# An antibody Fv against the helices and strand of a bacterial toxin

A histidine sat among phenylalanines on one helix of the target, a bacterial toxin or one domain of it, offering a polar ring within an aromatic patch. The site also took in another helix and an N-terminal strand, both bearing basic residues.

Target: MLKYRLTEEAKEDLRRIYEYGYKEFGENLADEYFHSFFEAFIKIAESPLIYQSVDNIRLGYKRCPHRSDVIYYRINQDTIEIMAIIGGQDTDVWL

Starting Fv: VH: EVQLVESGGGLVQPGGSLRLSCAASGFTLSDYPIHWVRQAPGQGLEWVAYIDPDDGSTSYADSVKGRFTISADTSKNTAYLQMNSLRAEDTAVYYCARQYYDPLFQPVALYMDYWGQGTLVTVSS VL: DIQMTQSPSSLSASVGDRVTITCRASQSIGEFLAWYQQKPGKAPKLLIYSVRTLYSGVPSRFSGSRSGTDFTLTISSLQPEDFATYYCQQSDFVTNTATFGQGTKVEIK

Structure prediction before any mutation:
């Protein structure tokens, strides 16, 4: 299994997503969704090649849908880099 | 067995410099972030610095930014804390600690499970 | 910066007592909170991480809980080896920084 790490941008995305969920849906749902991202990161690291390549958006990137968001990552040698986590409404603006 | 051994503490005058070492054994340093945490005599714990030896990323407490530098030499399995412009309030026992490998949050959770014995730094005229 | 306010600063208790220690974060920190035990002359030991998960080898009389930004360590039946100072510690994964509470000394009554 490859190891993974988050970019500074992906960490900011996670903080934004958690704060939004906490405010709009409360602590329990926000915590559950936050945990689910890390489960998804582990699954990406276990099988990094099975997800869609998005070279037409950014060379070398792959995407993994995750509920109402999309996880964008790349494989850098033996490490999975989680590059961004973007809601469906802003894909074109932030990529 | 996992061990961390600090060294390099001692008496130093204000404005002086000192380099602490944290020798790791029983694990590969590049696999775990390393922290420095200090404790002034009779006081509580104060987190000081972090390094991830794998990618070289670092962070510092505001109280030491610009004066302290954390580094790692993975070939020696050793982390370092270079302390410059020392002040009396830097007097403390300095611990190094290994970041706990959380099964879920492993790259982001900053918890510390293995600690060294500490080394005393005294900054006094 | 996130501040951790720990209370009480000290307490006296007898073996068998239920002991409760509280930390309050100055803003939301999610579940990134740990509890440590430290005895005089020794390095701290990790007790609990992610609010309520017991570190390996920690007795089940230790538990953690959360309500919003208030976090609680509970020792259900105090034992002689539990007289120590306890610290909470938050983790900020965005900045890769940590902050300890000021500590709670648990003394024999």
């Amino acid at each position: 299994m490859l190891k993974y790490r988050l970019t500074e941008e992906a960490k900011e995305d996670l903080r934004r997503i958690y704060e939004y969920g906490y405010k709009e849906f409360g602590e329990n749902l926000a915590d559950e969704y936050f945990h689910s991202f890390f489960e998804a990161f582990i699954k990406i690291a276990e099988s990094p090649l099975i997800y869609q390549s998005v070279d037409n958006i950014r060379l070398g990137y792959k995407r993994c849908p995750h509920r109402s968001d999309v996880i964008y990552y790349r494989i850098n040698q033996d490490t999975i880099e989680i590059m961004a986590i973007i809601g469906g409404q802003d894909t074109d603006v932030w990529l | 067995e996992v061990q961390l051994v600090e060294s390099g503490g001692g008496l130093v005058q204000p404005g002086g410099s000192l380099r602490l070492s944290c020798a790791a054994s029983g694990f590969t340093l590049s696999d775990y972030p390393i922290h420095w945490v200090r404790q002034a005599p009779g006081q509580g714990l104060e987190w000081v610095a972090y390094i991830d030896p794998d990618d070289g990323s670092t962070s510092y407490a505001d109280s030491v930014k610009g004066r302290f530098t954390i580094s790692a030499d993975t070939s020696k399995n050793t982390a370092y804390l270079q302390m410059n412009s020392l002040r009396a309030e830097d007097t403390a026992v300095y611990y190094c600690a290994r970041q706990y490998y959380d099964p879920l949050f492993q790259p982001v959770a900053l918890y510390m499970d293995y600690w060294g014995q500490g080394t005393l730094v005294t900054v006094s005229s | 910066d996130i501040q951790m306010t720990q209370s009480p600063s000290s307490l006296s208790a007898s073996v068998g007592d239920r002991v409760t220690i509280t930390c309050r974060a100055s803003q939301s920190i999610g579940e990134f909170l740990a509890w440590y035990q430290q005895k005089p002359g020794k390095a701290p030991k990790l007790l609990i991480y992610s609010v309520r998960t017991l570190y390996s080898g920690v007795p089940s009389r230790f538990s953690g809980s959360r309500s919003g930004t208030d976090f609680t360590l509970t020792i259900s039946s105090l034992q002689p080896e539990d007289f120590a100072t306890y610290y909470c510690q938050q983790s900020d994964f965005v900045t890769n920084t940590a902050t300890f509470g000021q500590g709670t000394k648990v003394e024999i009554k």

All structures and binding effects here were predicted by computer, and none was measured at the bench. Binder residues carry HC or LC for the heavy or light chain, and unprefixed residues belong to the toxin. Numbering runs sequentially along each chain. A script chose the swaps and applied each set to the incumbent, the best design so far.

## CDR-H3 and the aromatic helix

Mutant 1 combined HC L104I in CDR-H3 with LC V94I in CDR-L3. HC Leu104 had rested on His35, Phe38 and Glu39, and LC Val94 on Lys11, Glu12 and Arg15. The pair underperformed badly in silico. No reliable binding pose emerged, so contacts could not explain why such conservative swaps cost so much.

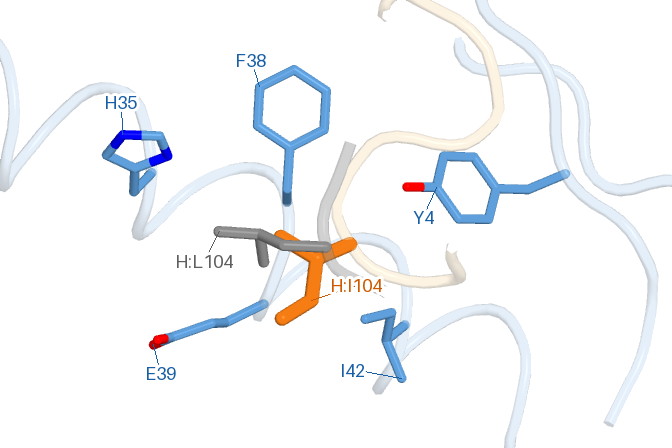
HC L104I near Tyr4, His35, Phe38 and Glu39, with the old side chain gray, the new one orange and target residues blue. These views use one predicted model apiece and draw its polar contacts as dashes; some don't hold up in repeat predictions, and the text doesn't count them.

Mutant 2 carried HC F105Y and, in CDR-L1, LC G30Y. HC Phe105 had lain against Phe34, His35 and Phe38, while LC Gly30 only grazed Tyr18. The predicted effect was positive, and this became the incumbent. HC Tyr105 stayed on Phe38 and hydrogen-bonded to His35, which lost its bond to LC Glu31. LC Tyr30 covered Tyr18, Asp31 and Phe34. Either the added hydroxyl or the added ring may have helped.

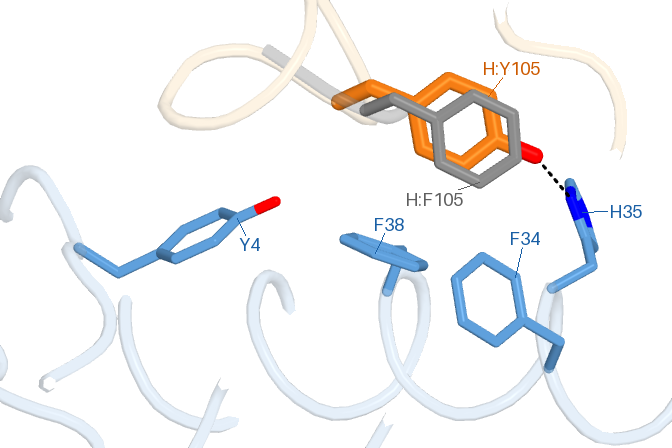
HC F105Y beside Tyr4, Phe34, His35 and Phe38.

## CDR-L3 and the heavy-chain loops

Mutant 3 brought together HC D54Q, HC P103S and LC F93Q. The heavy-chain residues had only brushed Arg5 and Ile42, respectively, whereas LC Phe93 had nestled among Lys11, Leu14 and Phe34. The predicted effect was strongly negative. The complex could not be modelled with confidence, leaving the loss of a hydrophobic ring as one plausible cause.

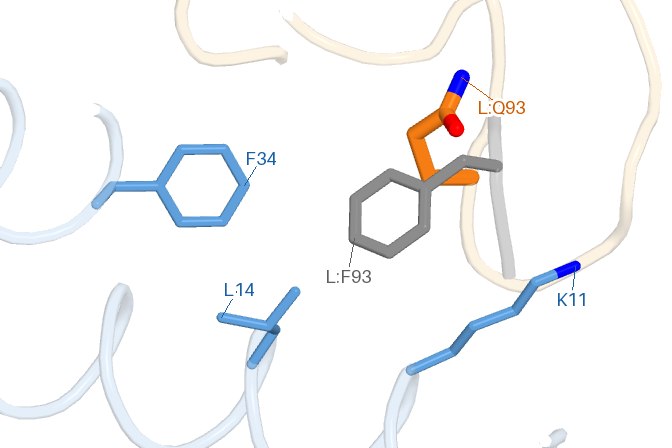
LC F93Q, laid onto the earlier design's pose, with Lys11, Leu14 and Phe34.

Mutant 4 paired HC Y105E with LC D92Y. HC Tyr105 had engaged His35 and Phe38, and LC Asp92 had formed a salt bridge with Arg15. In silico it underperformed by a wide margin. HC Glu105 found no stable partner, LC Tyr92 merely skimmed the target, and HC Leu104 lost its backbone hydrogen bond to Tyr4. A carboxylate probably suited the aromatic patch poorly, though the missing salt bridge may also have mattered.

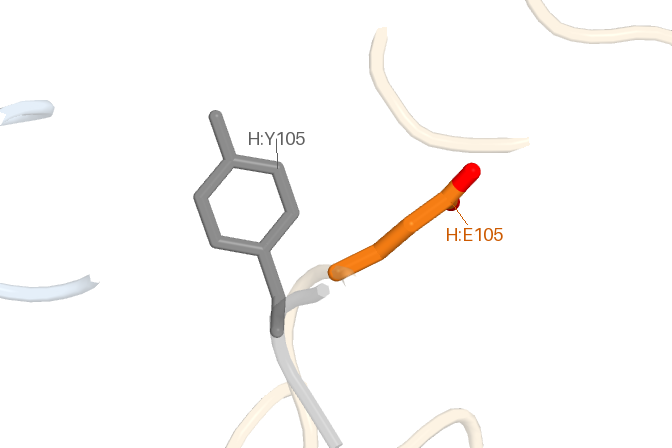
HC Y105E, with the old binder laid onto the new pose and no target residue close enough to draw.

Mutant 5 introduced HC L104F, HC Q106I and LC F32V. HC Leu104 had spanned His35, Phe38 and Glu39, HC Gln106 had leaned on Tyr4, and LC Phe32 on Phe34. A large negative effect was predicted. HC Phe104 lay against Glu39 and Ile42, the other new side chains made no lasting contact, and HC Tyr105 lost its bond to His35. The binder appeared to have loosened its hold on both helix and strand.

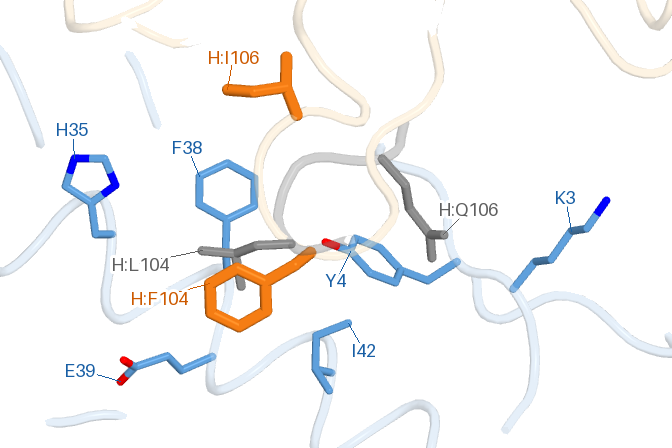
HC L104F and HC Q106I with Tyr4, His35, Phe38, Glu39 and Ile42.

## CDR-L1 and the neighbouring aromatic contacts

Mutant 6 made the swaps LC Y30N and LC F93W. The tyrosine had covered Tyr18, Asp31 and Phe34, and the phenylalanine Lys11, Leu14 and Phe34. It underperformed the incumbent in silico. LC Asn30 hydrogen-bonded to Asp31 but left Tyr18, while LC Trp93 traded Leu14 for Arg15. The new polar bond may not have repaid the lost hydrophobic packing.

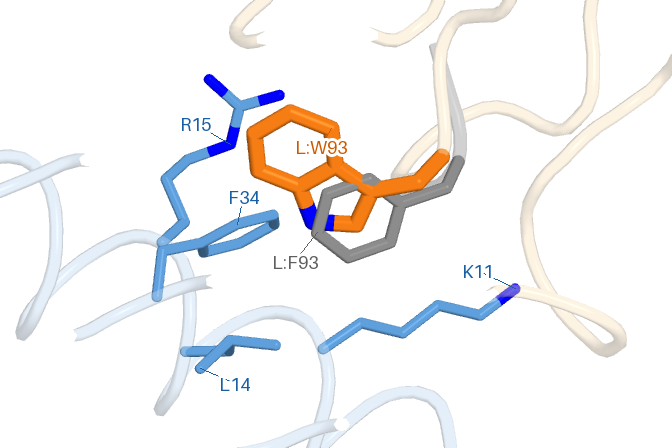
LC F93W among Lys11, Leu14, Arg15 and Phe34.

Mutant 7 comprised HC V108I, LC S28I and LC F32Y. HC Val108 had touched Phe38, LC Ser28 had hovered near Tyr18 and Tyr22, and LC Phe32 had met Phe34. The predicted effect was sharply negative. HC Ile108 and LC Tyr32 kept those partners and LC Ile28 settled on Tyr22, but HC Tyr105 lost its hold on His35 and Phe38. Extra bulk may have nudged CDR-H3 out of place.

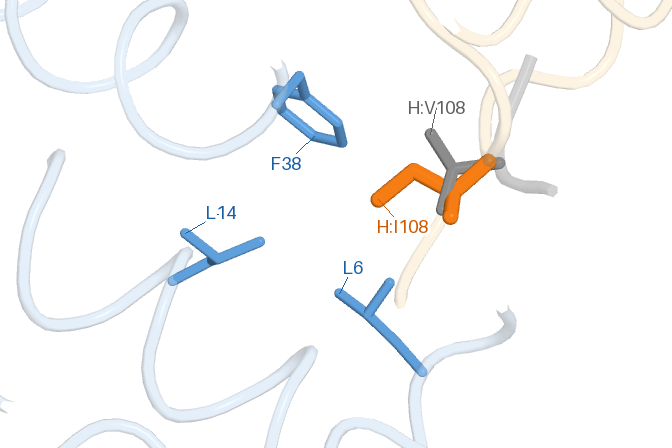
HC V108I next to Leu6, Leu14 and Phe38.

Mutant 8 contained HC D55E, HC Y105H and LC S28W. HC Asp55, in CDR-H2, had paired with Arg5, HC Tyr105 had held His35 and Phe38, and LC Ser28 had scarcely reached Tyr18 and Tyr22. This set greatly underperformed in silico. The salt bridge survived, and LC Trp28 lay on both tyrosines with a hydrogen bond to Tyr18, but HC His105 made only glancing contact. Gains at the rim apparently could not offset losses at the centre.

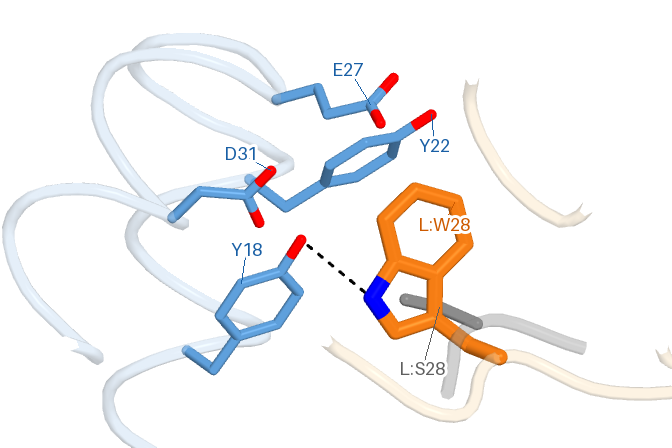
LC S28W with Tyr18, Tyr22, Glu27 and Asp31.

## The CDR-H3 tip and the polar light-chain contacts

Mutant 9 changed consecutive residues through HC L104Y, HC Y105W and HC Q106M. Together the originals had contacted Tyr4, His35, Phe38 and Glu39. Its predicted effect was negative. HC Tyr104 kept the backbone bond to Tyr4 but moved its packing to Ile42, HC Trp105 covered His35 and Phe38 without the hydrogen bond, and HC Met106 lay along Lys3 and Tyr4. The larger rings perhaps fitted the helix less closely.

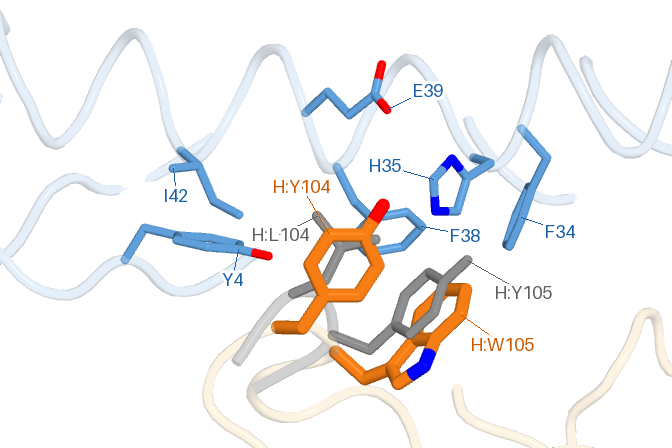
HC L104Y and HC Y105W with Tyr4, His35, Phe38 and Ile42.

Mutant 10 joined HC Y105L, LC E31H and LC V94D. HC Tyr105 had bridged His35 and Phe38, LC Glu31 had sat near the like-charged Asp31, and LC Val94 had touched Lys11, Glu12 and Arg15. The combination underperformed severely in silico. It yielded no trustworthy pose, so any benefit from easing the charge repulsion remained hidden.

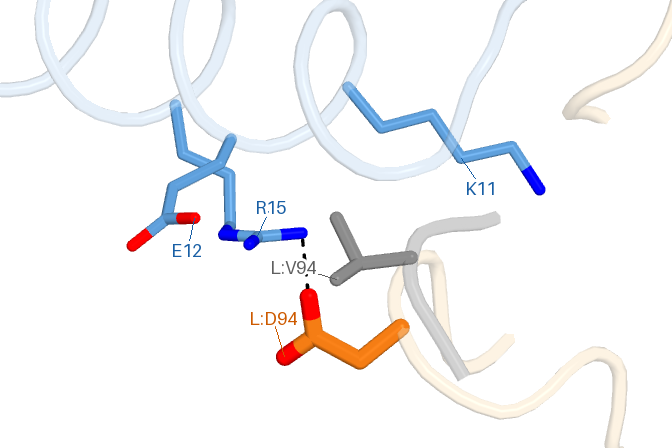
LC V94D beside Lys11, Glu12 and Arg15.

Mutant 11 combined HC Y105L with LC D92Q and LC N96Y. Besides the tyrosine's contacts with His35 and Phe38, these positions had supplied a salt bridge to Arg15 and a hydrogen bond to Lys11. The predicted effect was large and negative. Placement on the toxin was uncertain. Each swap altered a polar partner of the target, and any of them could have been responsible.

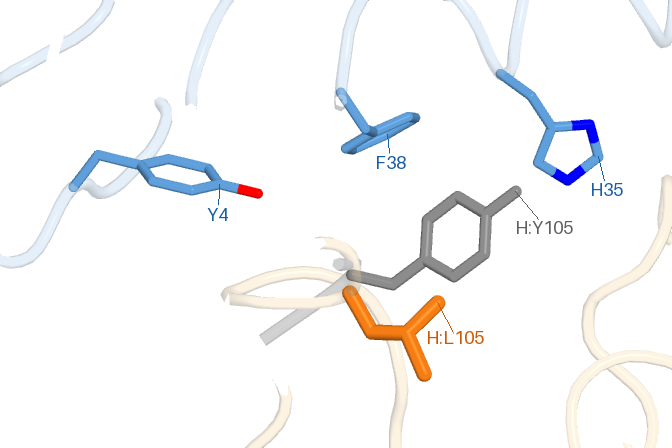
HC Y105L near Tyr4, His35 and Phe38.

## The N-terminal strand and the light-chain flank

Mutant 12 consisted of HC Q99N, HC P107F and the reversion LC Y30G. HC Gln99 had no regular target partner, HC Pro107 had rested on Tyr4 and Arg5, and LC Tyr30 on Tyr18, Asp31 and Phe34. It outperformed the incumbent in silico and replaced it. The new residues made little or no contact themselves. However, HC Gln106 gained a hydrogen bond to the Tyr4 backbone, HC Asp54 a salt bridge with Lys3, and LC Ser28 contact with Tyr22. Removing the proline may have let CDR-H3 align better with the strand, though that swap was not isolated.

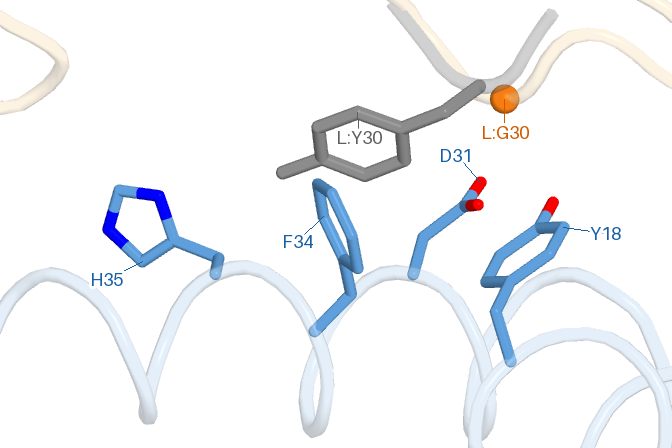
LC Y30G with Tyr18, Asp31, Phe34 and His35.

Mutant 13 paired LC S28Y with LC F93D. The serine had touched Tyr22, and the phenylalanine Lys11, Leu14 and Phe34. The predicted effect was heavily negative. LC Tyr28 stayed on Tyr22, while LC Asp93 retained only the backbone hydrogen bond to Lys11. Placing a charge in a largely hydrophobic niche was the likelier cost.

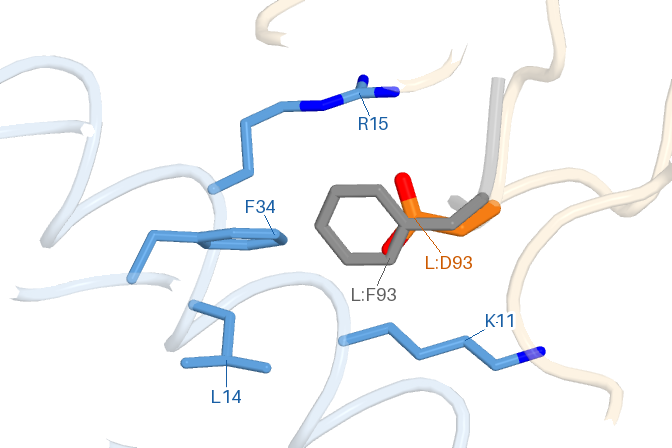
LC F93D facing Lys11, Leu14, Arg15 and Phe34.

Mutant 14 carried HC Y105F and HC Q106Y. HC Tyr105 had hydrogen-bonded to His35 and, through its backbone, to Tyr4, while HC Gln106 had bonded to the Tyr4 backbone. In silico, the mutant underperformed. HC Phe105 lay on His35 and Phe38, and HC Tyr106 on Lys3 and Tyr4, but those hydrogen bonds were gone. Packing alone seemed an incomplete substitute.

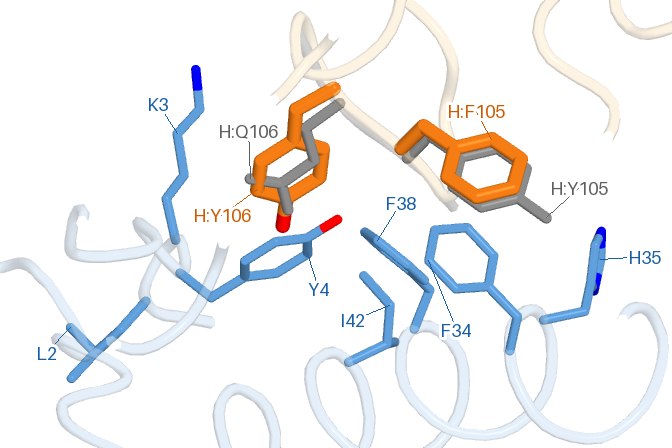
HC Q106Y and HC Y105F with Lys3, Tyr4, His35 and Phe38.

## The Phe34 and Phe38 surface and CDR-H2

Mutant 15 brought in HC L104I, LC G30Y and LC F93L. HC Leu104 had contacted His35, Phe38 and Glu39, LC Gly30 had grazed Tyr18 and Asp31, and LC Phe93 had met Lys11, Leu14 and Phe34. A positive effect was predicted, making this the incumbent. HC Ile104 preserved the leucine's contacts, LC Tyr30 covered Tyr18 and Phe34, and LC Leu93 held only Lys11. HC Gln106 reached Ile42 and HC Val108 reached Tyr4, although LC Val94 left Lys11 and Arg15. The added packing may have outweighed the thinner CDR-L3 contact. HC L104I had also appeared in mutant 1, a reminder that a combination's result need not apply to each swap.

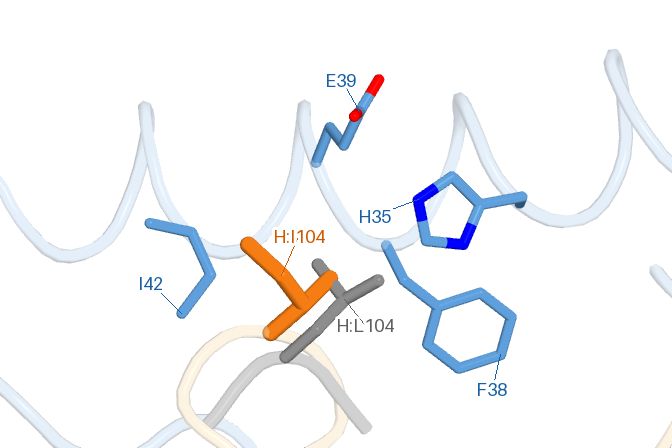
HC L104I against His35, Phe38, Glu39 and Ile42.

Mutant 16 comprised HC D55T, HC Y105K and LC Y30F. HC Asp55 had paired with Arg5, HC Tyr105 had linked Tyr4, His35 and Phe38, and LC Tyr30 had lain on Tyr18 and Phe34. It underperformed drastically in silico. The pose shifted, the salt bridges from HC Asp54 to Lys3 and HC Asp55 to Arg5 disappeared, and HC Lys105 kept only its backbone bond. LC Phe30 retained its aromatic partners, which pointed toward the heavy-chain swaps.

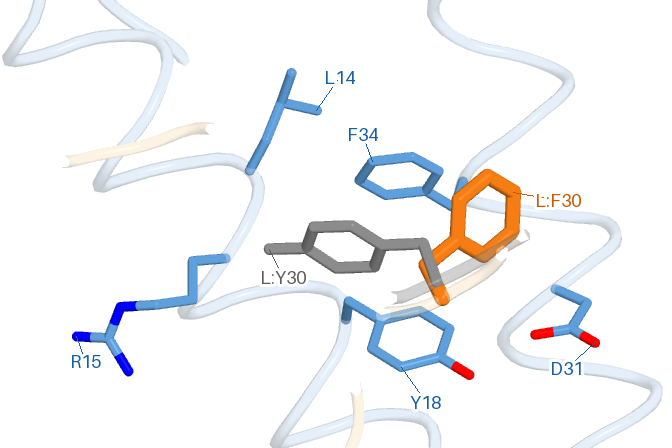
LC Y30F near Tyr18, Asp31 and Phe34.

Mutant 17 combined HC D52P, HC D55E and HC Y105W. HC Asp52 had made no consistent contact, HC Asp55 had engaged Arg5, and HC Tyr105 had held Tyr4, His35 and Phe38. The predicted effect was strongly negative. HC Glu55 lost Arg5, HC Asp54 lost Lys3, and HC Trp105 covered the aromatic patch without hydrogen bonds. Since glutamate had kept its salt bridge in mutant 8, the proline may have distorted CDR-H2 here.

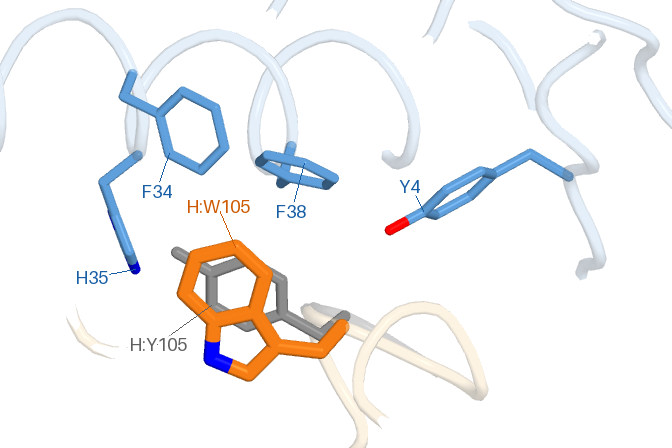
HC Y105W beside Tyr4, Phe34, His35 and Phe38.

## The whole interface

Mutant 15 was the best design overall and far outperformed the start in silico, with a confidently modelled interface. It carried HC Q99N, L104I, F105Y and P107F, together with LC G30Y and F93L.

Final Fv: VH: EVQLVESGGGLVQPGGSLRLSCAASGFTLSDYPIHWVRQAPGQGLEWVAYIDPDDGSTSYADSVKGRFTISADTSKNTAYLQMNSLRAEDTAVYYCARNYYDPIYQFVALYMDYWGQGTLVTVSS VL: DIQMTQSPSSLSASVGDRVTITCRASQSIYEFLAWYQQKPGKAPKLLIYSVRTLYSGVPSRFSGSRSGTDFTLTISSLQPEDFATYYCQQSDLVTNTATFGQGTKVEIK

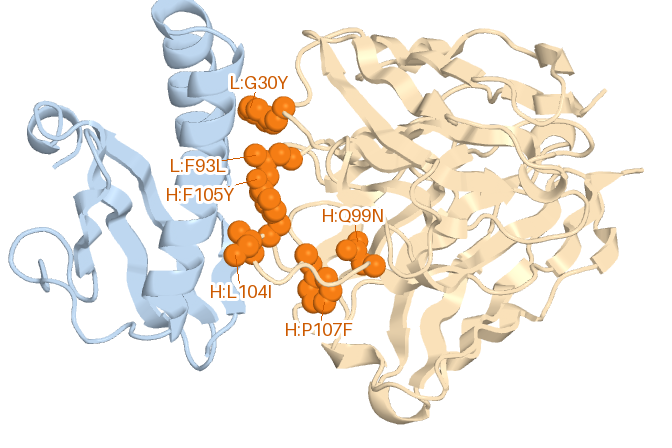
The final complex, with the target pale blue, the binder pale orange and side chains that differ from the start as orange spheres.

The predictions favored a CDR-H3 that held strand and helix together, though every mutant carried several swaps and so each preference remained an inference. The clearest was HC Tyr105, with a ring for Phe38 and a hydroxyl suited to His35, as every mutant that replaced it underperformed. Around it, they favored isoleucine or leucine at HC 104, HC Gln106 bonded to the Tyr4 backbone, and a compact HC Val108. HC Asp54 and HC Asp55 complemented Lys3 and Arg5.

On the light chain, the favored arrangement placed LC Phe32 on Phe34, leucine or phenylalanine at LC 93, and the unvaried framework residue LC Arg66 against Glu27 and Asp31. LC Tyr30 added aromatic packing, though glycine also served in one incumbent. The predictions argued against charges at HC 105, polar residues at LC 93, bulkier rings at HC 104 and HC 105, and rim contacts gained at the expense of the hold on Tyr4, His35 and Phe38.